Q: What is the target?

A: An HTH cro/C1-type (helix-turn-helix) domain-containing protein from unclassified Flavobacteriaceae, possibly just one domain of it.

Q: The target sequence is MMSIHSRIEYIILQEKLSIAAFERQIGVGRNSLSTSLRKQSAISHEVITKIFEHFPRYSLDWILFGNKNPEDIEIEKLSAEIVSIIKQWRDLGAKNI

The starting antibody Fv is VH: EVQLVESGAEVVKPGASVKMSCKASGYTFEDYDIHWIKQTPGQGLEWIGAIYEDDGETSYTQKFKVKATLTSDKSSSTAYMQLSSLTSEDSAVYFCARGEGILLKILDYWGQGTSVTVSS VL: DIVMTQSPASLTVSLGQRATISCRASKSTGGDDDFGIHWYQQRPGQPPKLLIYLTSTRASGVPARFNGSGSGTDFTLNIHPVEEEDAATYYCQHSTTYPVTFGSGTKLEIK

Predicted starting complex, target first:
């Protein structure tokens, strides 16, 4: 558990953000991630998804498991495209309802 | 511009207490932690502890748990350290520093230091 | 507790030459993730100043002649070319330990 927490904080530091600013950007409650980092409590898949959606240059495999490098340029580009497609599908689904 | 301004030098008697301050400016005080570090002449850096400004929790190196008390005042953006029961071994320069990151503790800005001299 | 061993304790380097400062941690940083160490510069009569964080990332305003590298337990700060203003004591810090732990320092002198 400590490893995923430290990897998330690495992202925050590399993006040159405070924890509070990072929470705002990914759309989680104030102090929710800060508390999880300090207590090293479980990080929900929803939070991990939000991190990846807003900062897709970081490898999801690295975030979750610490494998290989924090960033993979080719995978980062593909991941950003996938997130964009998912958002388009959500928008189309909402209109059809 | 981020600045940490510490209180002035102290000359005190053995057995006394001293309370020093660290006034922060140029950033949102609650978003960062304040750390305190001791430096003795010709020596390295020794971490005393930190106060986490989001919830006010404190953490100390075991050696300093009785010696030091960390507090802060969010309304004035000021952190404080009180040292008690002073001896000549407490004569040092004491720095405050802003902590970036909870787990990957980066001390990105430092105060100018408070010199404490305990007269024998 | 983690011990941070710096070497050498002091060195003297000619202007324009390369200075190499080593830091060894008694335990790996961040378990298997290798988050590394931070480097601080302290000029005489001044507080420490953040130089490099997370092994190799230069802090804002730090010249490119300062390079951090390393992995596992062995880390290096290189200064090339050395300039007059680089005369200082350099400290490494373990990125993940609690309590926070610093190396004993390396004094760089310019001749």
């Amino acid at each position: 558990m400590m490893s995923i927490h430290s990897r998330i904080e690495y992202i925050i530091l590399q993006e040159k953000l405070s924890i509070a600013a990072f929470e705002r950007q990914i759309g989680v409650g104030r102090n929710s991630l800060s508390t999880s980092l300090r207590k090293q409590s479980a990080i929900s898949h929803e939070v991990i998804t939000k991190i990846f959606e807003h900062f897709p240059r970081y490898s999801l495999d690295w975030i979750l498991f610490g494998n290989k490098n924090p960033e993979d340029i080719e995978i980062e580009k593909l991941s950003a495209e996938i997130v964009s497609i998912i958002k388009q599908w959500r928008d189309l689904g909402a209109k059809n309802i | 511009e981020v600045q940490l301004v510490e209180s002035g030098a102290e000359v005190v008697k053995p057995g006394a207490s001293v309370k020093m301050s660290c006034k922060a400016s140029g950033y949102t005080f609650e978003d960062y932690d304040i750390h305190w570090i001791k430096q003795t002449p010709g020596q390295g850096l020794e971490w005393i502890g930190a106060i986490y400004e989001d919830d006010g929790e404190t953490s100390y190196t075991q050696k300093f748990k009785v010696k030091a008390t960390l507090t802060s005042d969010k309304s004035s953006s000021t952190a404080y350290m009180q040292l008690s029961s002073l001896t000549s071994e407490d004569s040092a320069v004491y720095f405050c520093a802003r902590g970036e990151g909870i787990l990957l503790k980066i001390l990105d800005y430092w105060g100018q230091g408070t010199s404490v001299t305990v007269s024998s | 507790d983690i011990v941070m061993t710096q070497s050498p304790a002091s060195l003297t380097v000619s202007l324009g030459q390369r200075a190499t400062i080593s830091c060894r941690a008694s335990k790996s940083t961040g378990g298997d993730d290798d988050f590394g160490i931070h480097w601080y510069q302290q000029r005489p009569g001044q507080p420490p100043k953040l130089l490099i964080y997370l092994t190799s990332t230069r802090a804002s305003g730090v010249p490119a002649r300062f390079n951090g590298s390393g992995s596992g337990t062995d880390f290096t700060l290189n200064i090339h070319p050395v300039e007059e203003e680089d005369a200082a004591t350099y400290y490494c810090q373990h990125s993940t330990t609690y309590p926070v732990t610093f190396g004993s320092g390396t004094k760089l002198e310019i001749k």

Where is the site?

A: Mainly on the target's helices, around Glu9, Tyr10, Leu13 and Arg38. Binder residues are marked HC or LC for heavy or light chain, unmarked ones are the target's, and numbering is sequential along each chain. Every structure and binding verdict here is computed, not measured.

Q: What about HC Ile102→Asn + LC Asp33→Leu?

A: HC Ile102 rests against Ile19, Ser34 and Arg38, and LC Asp33 forms a salt bridge with Arg7. Predicted affinity falls. The asparagine hydrogen-bonds to Ser34's backbone but leaves Ile19, while the leucine trades Arg7 for Trp62 and Pro70. Either loss could be responsible.

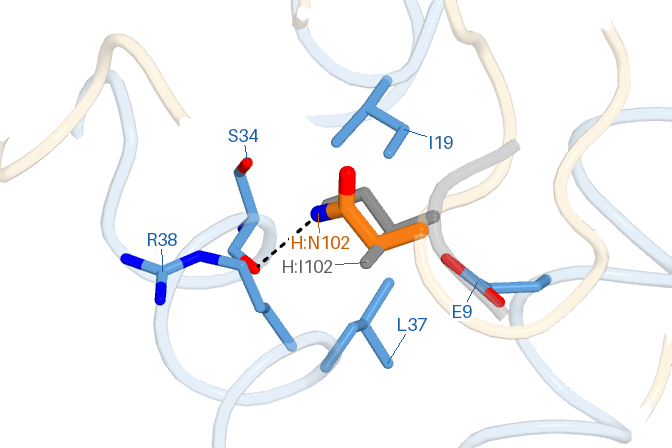
HC Ile102→Asn near Ile19, Ser34 and Arg38, with the old side chain gray, the new one orange and target residues blue. Throughout, dashed lines are the polar contacts of just the one model drawn; the text counts only contacts that most of the models share.

Q: And HC Glu100→Thr + HC Ile102→Val + LC Phe35→Tyr?

A: HC Glu100 touches Leu13, HC Ile102 sits by Ile19, and LC Phe35 lies against Ser6, Arg7 and Tyr10. This design scores above the start and becomes the current lead. Threonine keeps Leu13, valine keeps Ile19 and adds Leu37, and tyrosine hydrogen-bonds to Ser6 and Arg7's backbone. Removing a charge beside hydrophobic Leu13 may help, though the mutations cannot be credited separately.

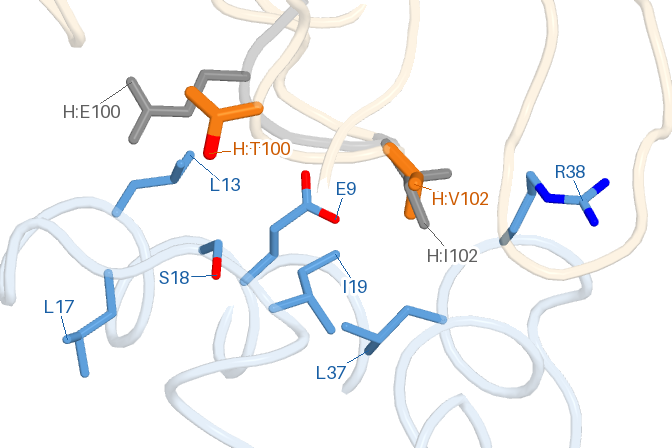
HC Ile102→Val and HC Glu100→Thr near Leu13, Ile19 and Leu37.

Q: What does HC Asp54→Asn do?

A: The aspartate contacts Asn31, hydrogen-bonds to Ser34 and pairs with Arg38. The mutation is predicted to be deleterious. Asparagine preserves the first two contacts but loses the salt bridge, so the negative charge probably matters.

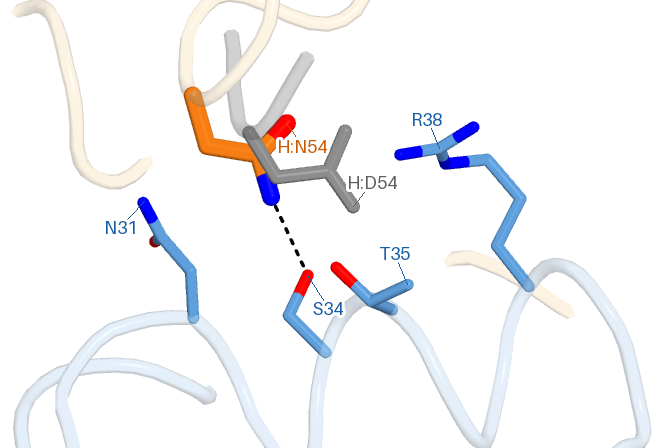
HC Asp54→Asn near Asn31, Ser34 and Arg38.

Q: How about HC Asp54→His + HC Asp55→Tyr + HC Gly101→Arg?

A: Both aspartates pair with Arg38, while HC Gly101 grazes Glu9, Leu13 and Ile19. Predicted affinity falls sharply. No reliable binding arrangement emerges; losing two acids and crowding the glycine's position are plausible causes.

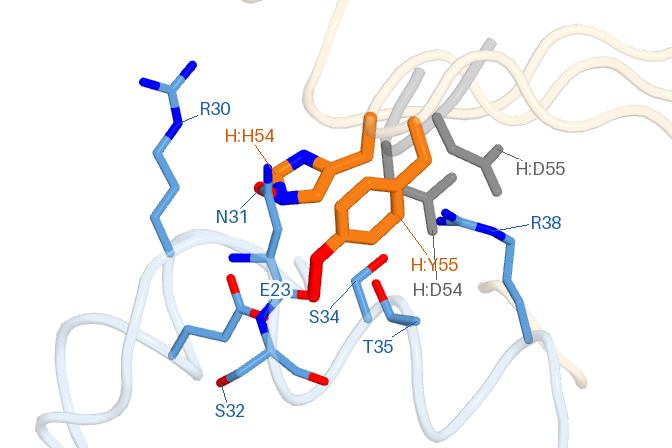
HC Asp55→Tyr and HC Asp54→His near Asn31, Ser34 and Arg38.

Q: And LC Arg58→Lys?

A: The arginine only brushes Lys16. The swap is predicted to be neutral and is not kept. Lysine offers the same charge and the same marginal contact.

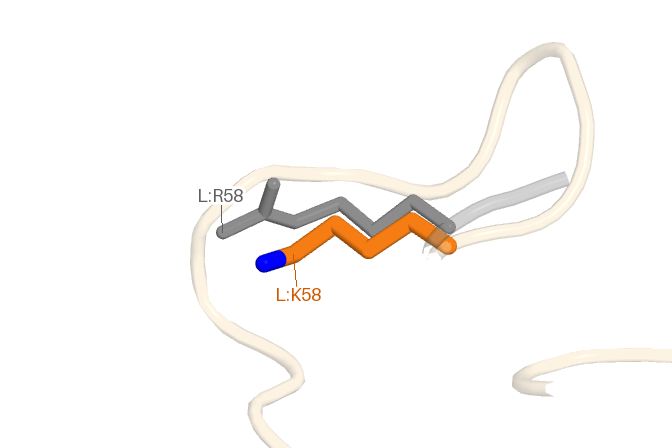
LC Arg58→Lys, with no target residue near enough to draw.

Q: What happens with HC Tyr52→Asp + HC Asp55→Trp?

A: HC Tyr52 leans on Arg38, and HC Asp55 forms a salt bridge with it. The design scores below the current lead. The roles switch, with the new aspartate pairing and tryptophan packing, which suggests that the placement of ring and charge matters.

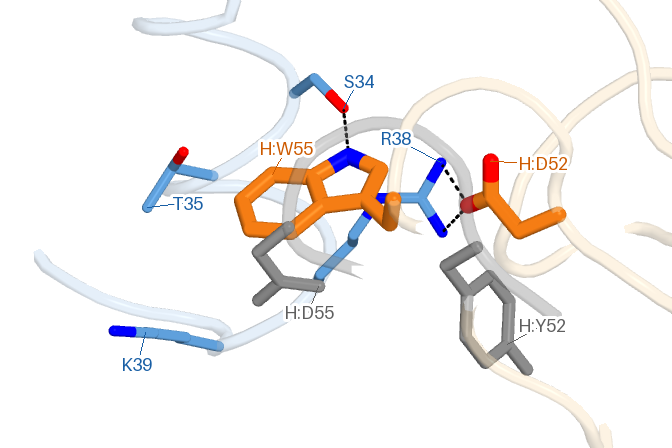
HC Asp55→Trp and HC Tyr52→Asp near Arg38 and Lys39.

Q: What of HC Tyr32→Ile + HC Asp54→Asn?

A: HC Tyr32 rests on Ser18, and HC Asp54 engages Asn31, Ser34 and Arg38. This pair is far inferior by the score, and its placement is uncertain. HC Asp54→Asn alone costs less, so losing the tyrosine likely adds harm.

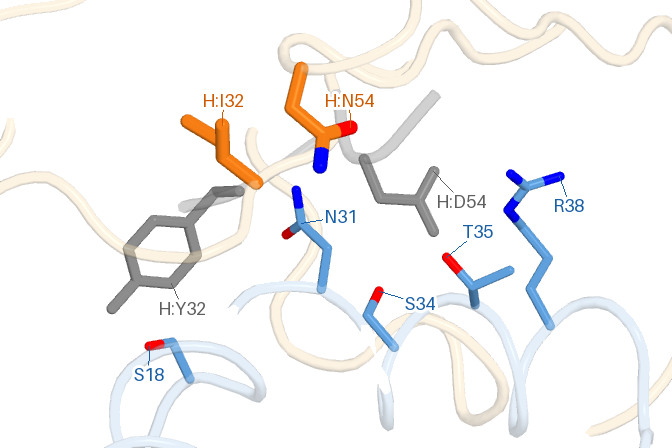
HC Asp54→Asn and HC Tyr32→Ile, overlaid on the lead's pose, near Ser18, Ser34 and Arg38.

Q: And HC Tyr52→Glu + HC Leu103→Met?

A: The tyrosine lies against Arg38, the leucine against His5, Ser6 and Glu9. Predicted affinity falls. Glutamate pairs with Arg38 and methionine reaches Gln40, but the binder shifts and HC Asp55 loses its salt bridge. The new acid may simply displace an existing partner.

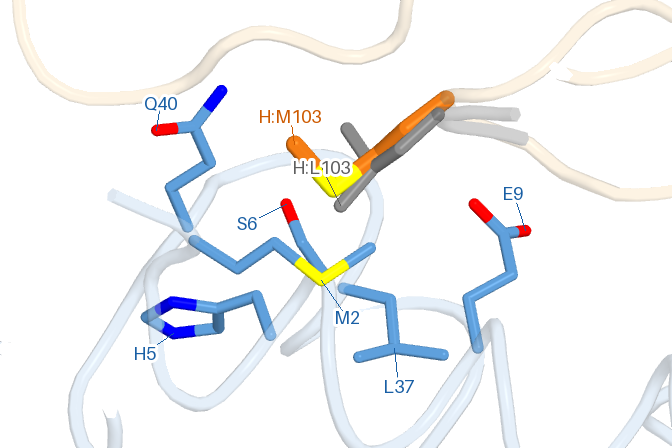
HC Leu103→Met near His5, Ser6, Glu9 and Gln40.

Q: How does HC Leu104→Phe fare?

A: The leucine contacts Glu9, Tyr10 and Leu13, and its backbone hydrogen-bonds to Glu9. The mutation is predicted to be beneficial, giving a new lead. Phenylalanine keeps all of these and adds Ser6. Its broader ring probably covers the helix better, although some LC contacts disappear.

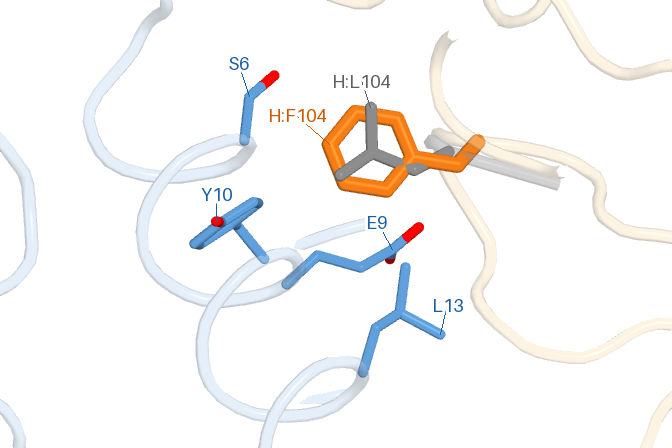
HC Leu104→Phe near Ser6, Glu9, Tyr10 and Leu13.

Q: What about LC Gly31→Glu + LC Thr96→Tyr?

A: Neither original residue touches the target consistently. Predicted affinity rises, and both mutations carry forward. The replacements make no stable contact here either, leaving the gain unexplained.

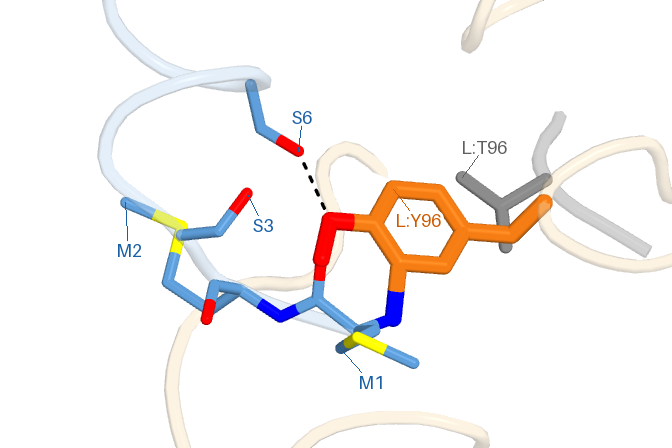
LC Thr96→Tyr near Met1, Met2, Ser3 and Ser6.

Q: And HC Tyr32→Thr + HC Phe104→Asn + LC Thr29→Trp?

A: HC Tyr32 meets Ser18, HC Phe104 covers Ser6, Glu9, Tyr10 and Leu13, and LC Thr29 has no regular partner. The design scores far below the current lead. The prediction cannot place it reliably, perhaps because two interface rings give way to small polar groups.

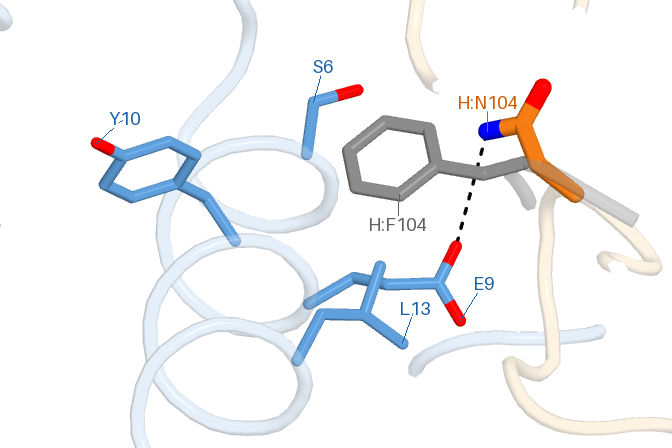
HC Phe104→Asn near Ser6, Glu9, Tyr10 and Leu13.

Q: What comes of HC Glu53→Thr + HC Gly101→Phe?

A: The glutamate pairs with Arg30, and the glycine skims Glu9 and Ile19. The combination is predicted to be deleterious. Phenylalanine reaches Glu9, Ile12, Leu13 and Ile19, but the Arg30 bridge goes, as do HC Asp54's hydrogen bonds to Asn31 and Ser34. The ring may wedge the surfaces apart, or the lost charge may be responsible.

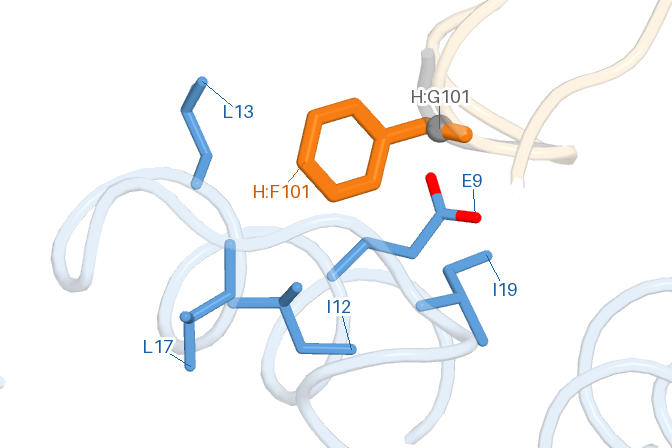
HC Gly101→Phe near Glu9, Ile12, Leu13 and Ile19.

Q: And HC Tyr52→Asn?

A: The tyrosine lies along Arg38. The variant is inferior by the score. Asparagine hardly reaches that arginine, and nearby bonds to Arg30 vanish. Together with the aspartate and glutamate designs, this suggests that an aromatic face suits the position.

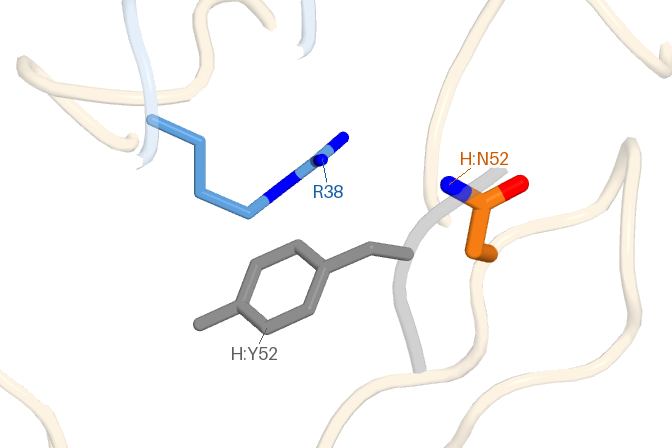
HC Tyr52→Asn beside Arg38.

Q: How about HC Leu107→Phe + LC Thr55→Leu?

A: Neither has a lasting target contact. Predicted affinity rises, making this the current lead. The new side chains also stay off the target, but hydrogen bonds appear from LC Glu31 to Met2's backbone, LC Asp32 to Ser3's backbone and LC Tyr53 to Lys16. The effect may be indirect, through loop positioning.

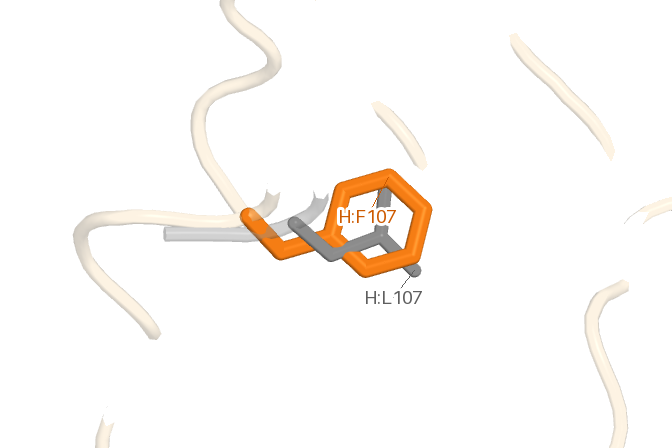
HC Leu107→Phe, with no target residue within drawing range.

Q: What about HC Glu30→Thr + LC Asp32→Ser + LC Ala59→Gln?

A: HC Glu30 makes a backbone hydrogen bond with Arg30, LC Asp32 engages Met2, Ser3 and Ser6, and LC Ala59 has no consistent contact. The set is predicted to be neutral, so the lead stands. Threonine adds a bond to Arg30, serine retains only Ser6, and glutamine finds no partner. Gain and loss may cancel.

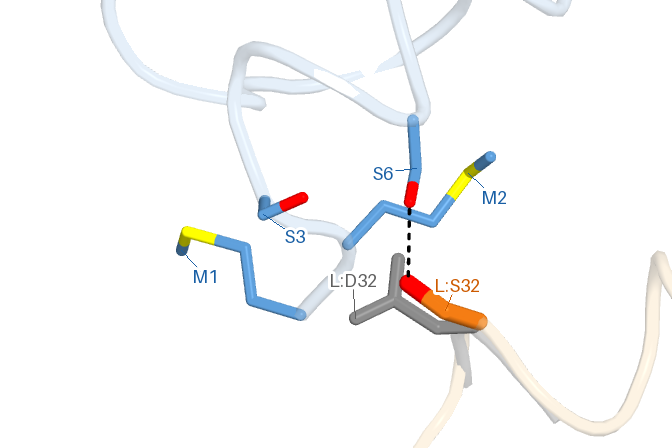
LC Asp32→Ser near Met2, Ser3 and Ser6.

Q: And just HC Glu30→Thr + LC Asp32→Ser?

A: The original residues again contact Arg30 and the target's N-terminal stretch, respectively. The design scores about level with the lead and is not adopted. The same exchange of contacts recurs, so LC Ala59→Gln apparently matters little.

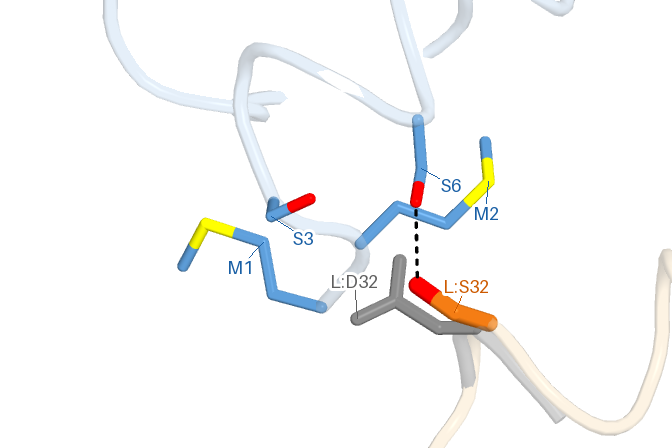
LC Asp32→Ser beside Met1, Met2, Ser3 and Ser6.

Q: Which design is best overall?

A: The one combining HC Glu100→Thr + HC Ile102→Val + HC Leu104→Phe + HC Leu107→Phe + LC Gly31→Glu + LC Phe35→Tyr + LC Thr55→Leu + LC Thr96→Tyr. It scores far above the start, with a confidently predicted interface.

Its sequence is VH: EVQLVESGAEVVKPGASVKMSCKASGYTFEDYDIHWIKQTPGQGLEWIGAIYEDDGETSYTQKFKVKATLTSDKSSSTAYMQLSSLTSEDSAVYFCARGTGVLFKIFDYWGQGTSVTVSS VL: DIVMTQSPASLTVSLGQRATISCRASKSTGEDDDYGIHWYQQRPGQPPKLLIYLLSTRASGVPARFNGSGSGTDFTLNIHPVEEEDAATYYCQHSYTYPVTFGSGTKLEIK

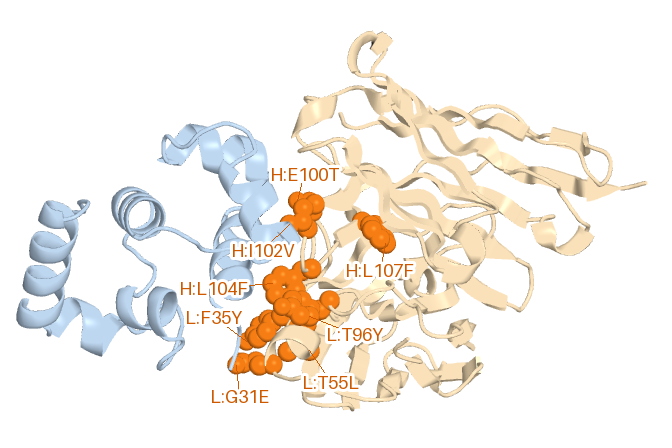
The final complex, target pale blue and binder pale orange, with mutated side chains as orange spheres.

Q: What does this target want from a binder?

A: The predictions favor a hydrophobic HC loop whose backbone hydrogen-bonds to Glu9 through HC Val102, HC Leu103 and HC Phe104. Valine fits by Ile19 and Leu37, and the phenylalanine ring by Leu13. Arg38 favors aromatic HC Tyr52 alongside acidic HC Asp54, with HC Asp55 and HC Glu57 also pairing with it. HC Asp31 pairs with Arg24 and Arg30, and HC Tyr32 covers Ser18. Polar LC Glu31, LC Asp32 and LC Tyr96 bond to the N-terminal stretch, though serine appears tolerable at LC position 32.

The predictions disfavor neutralizing HC Asp54 or replacing HC Tyr52 with a smaller polar residue. On weaker evidence from combined mutations, they also disfavor bulk at HC Gly101, polar side chains at HC positions 102 and 104, and losing the ring of HC Tyr32.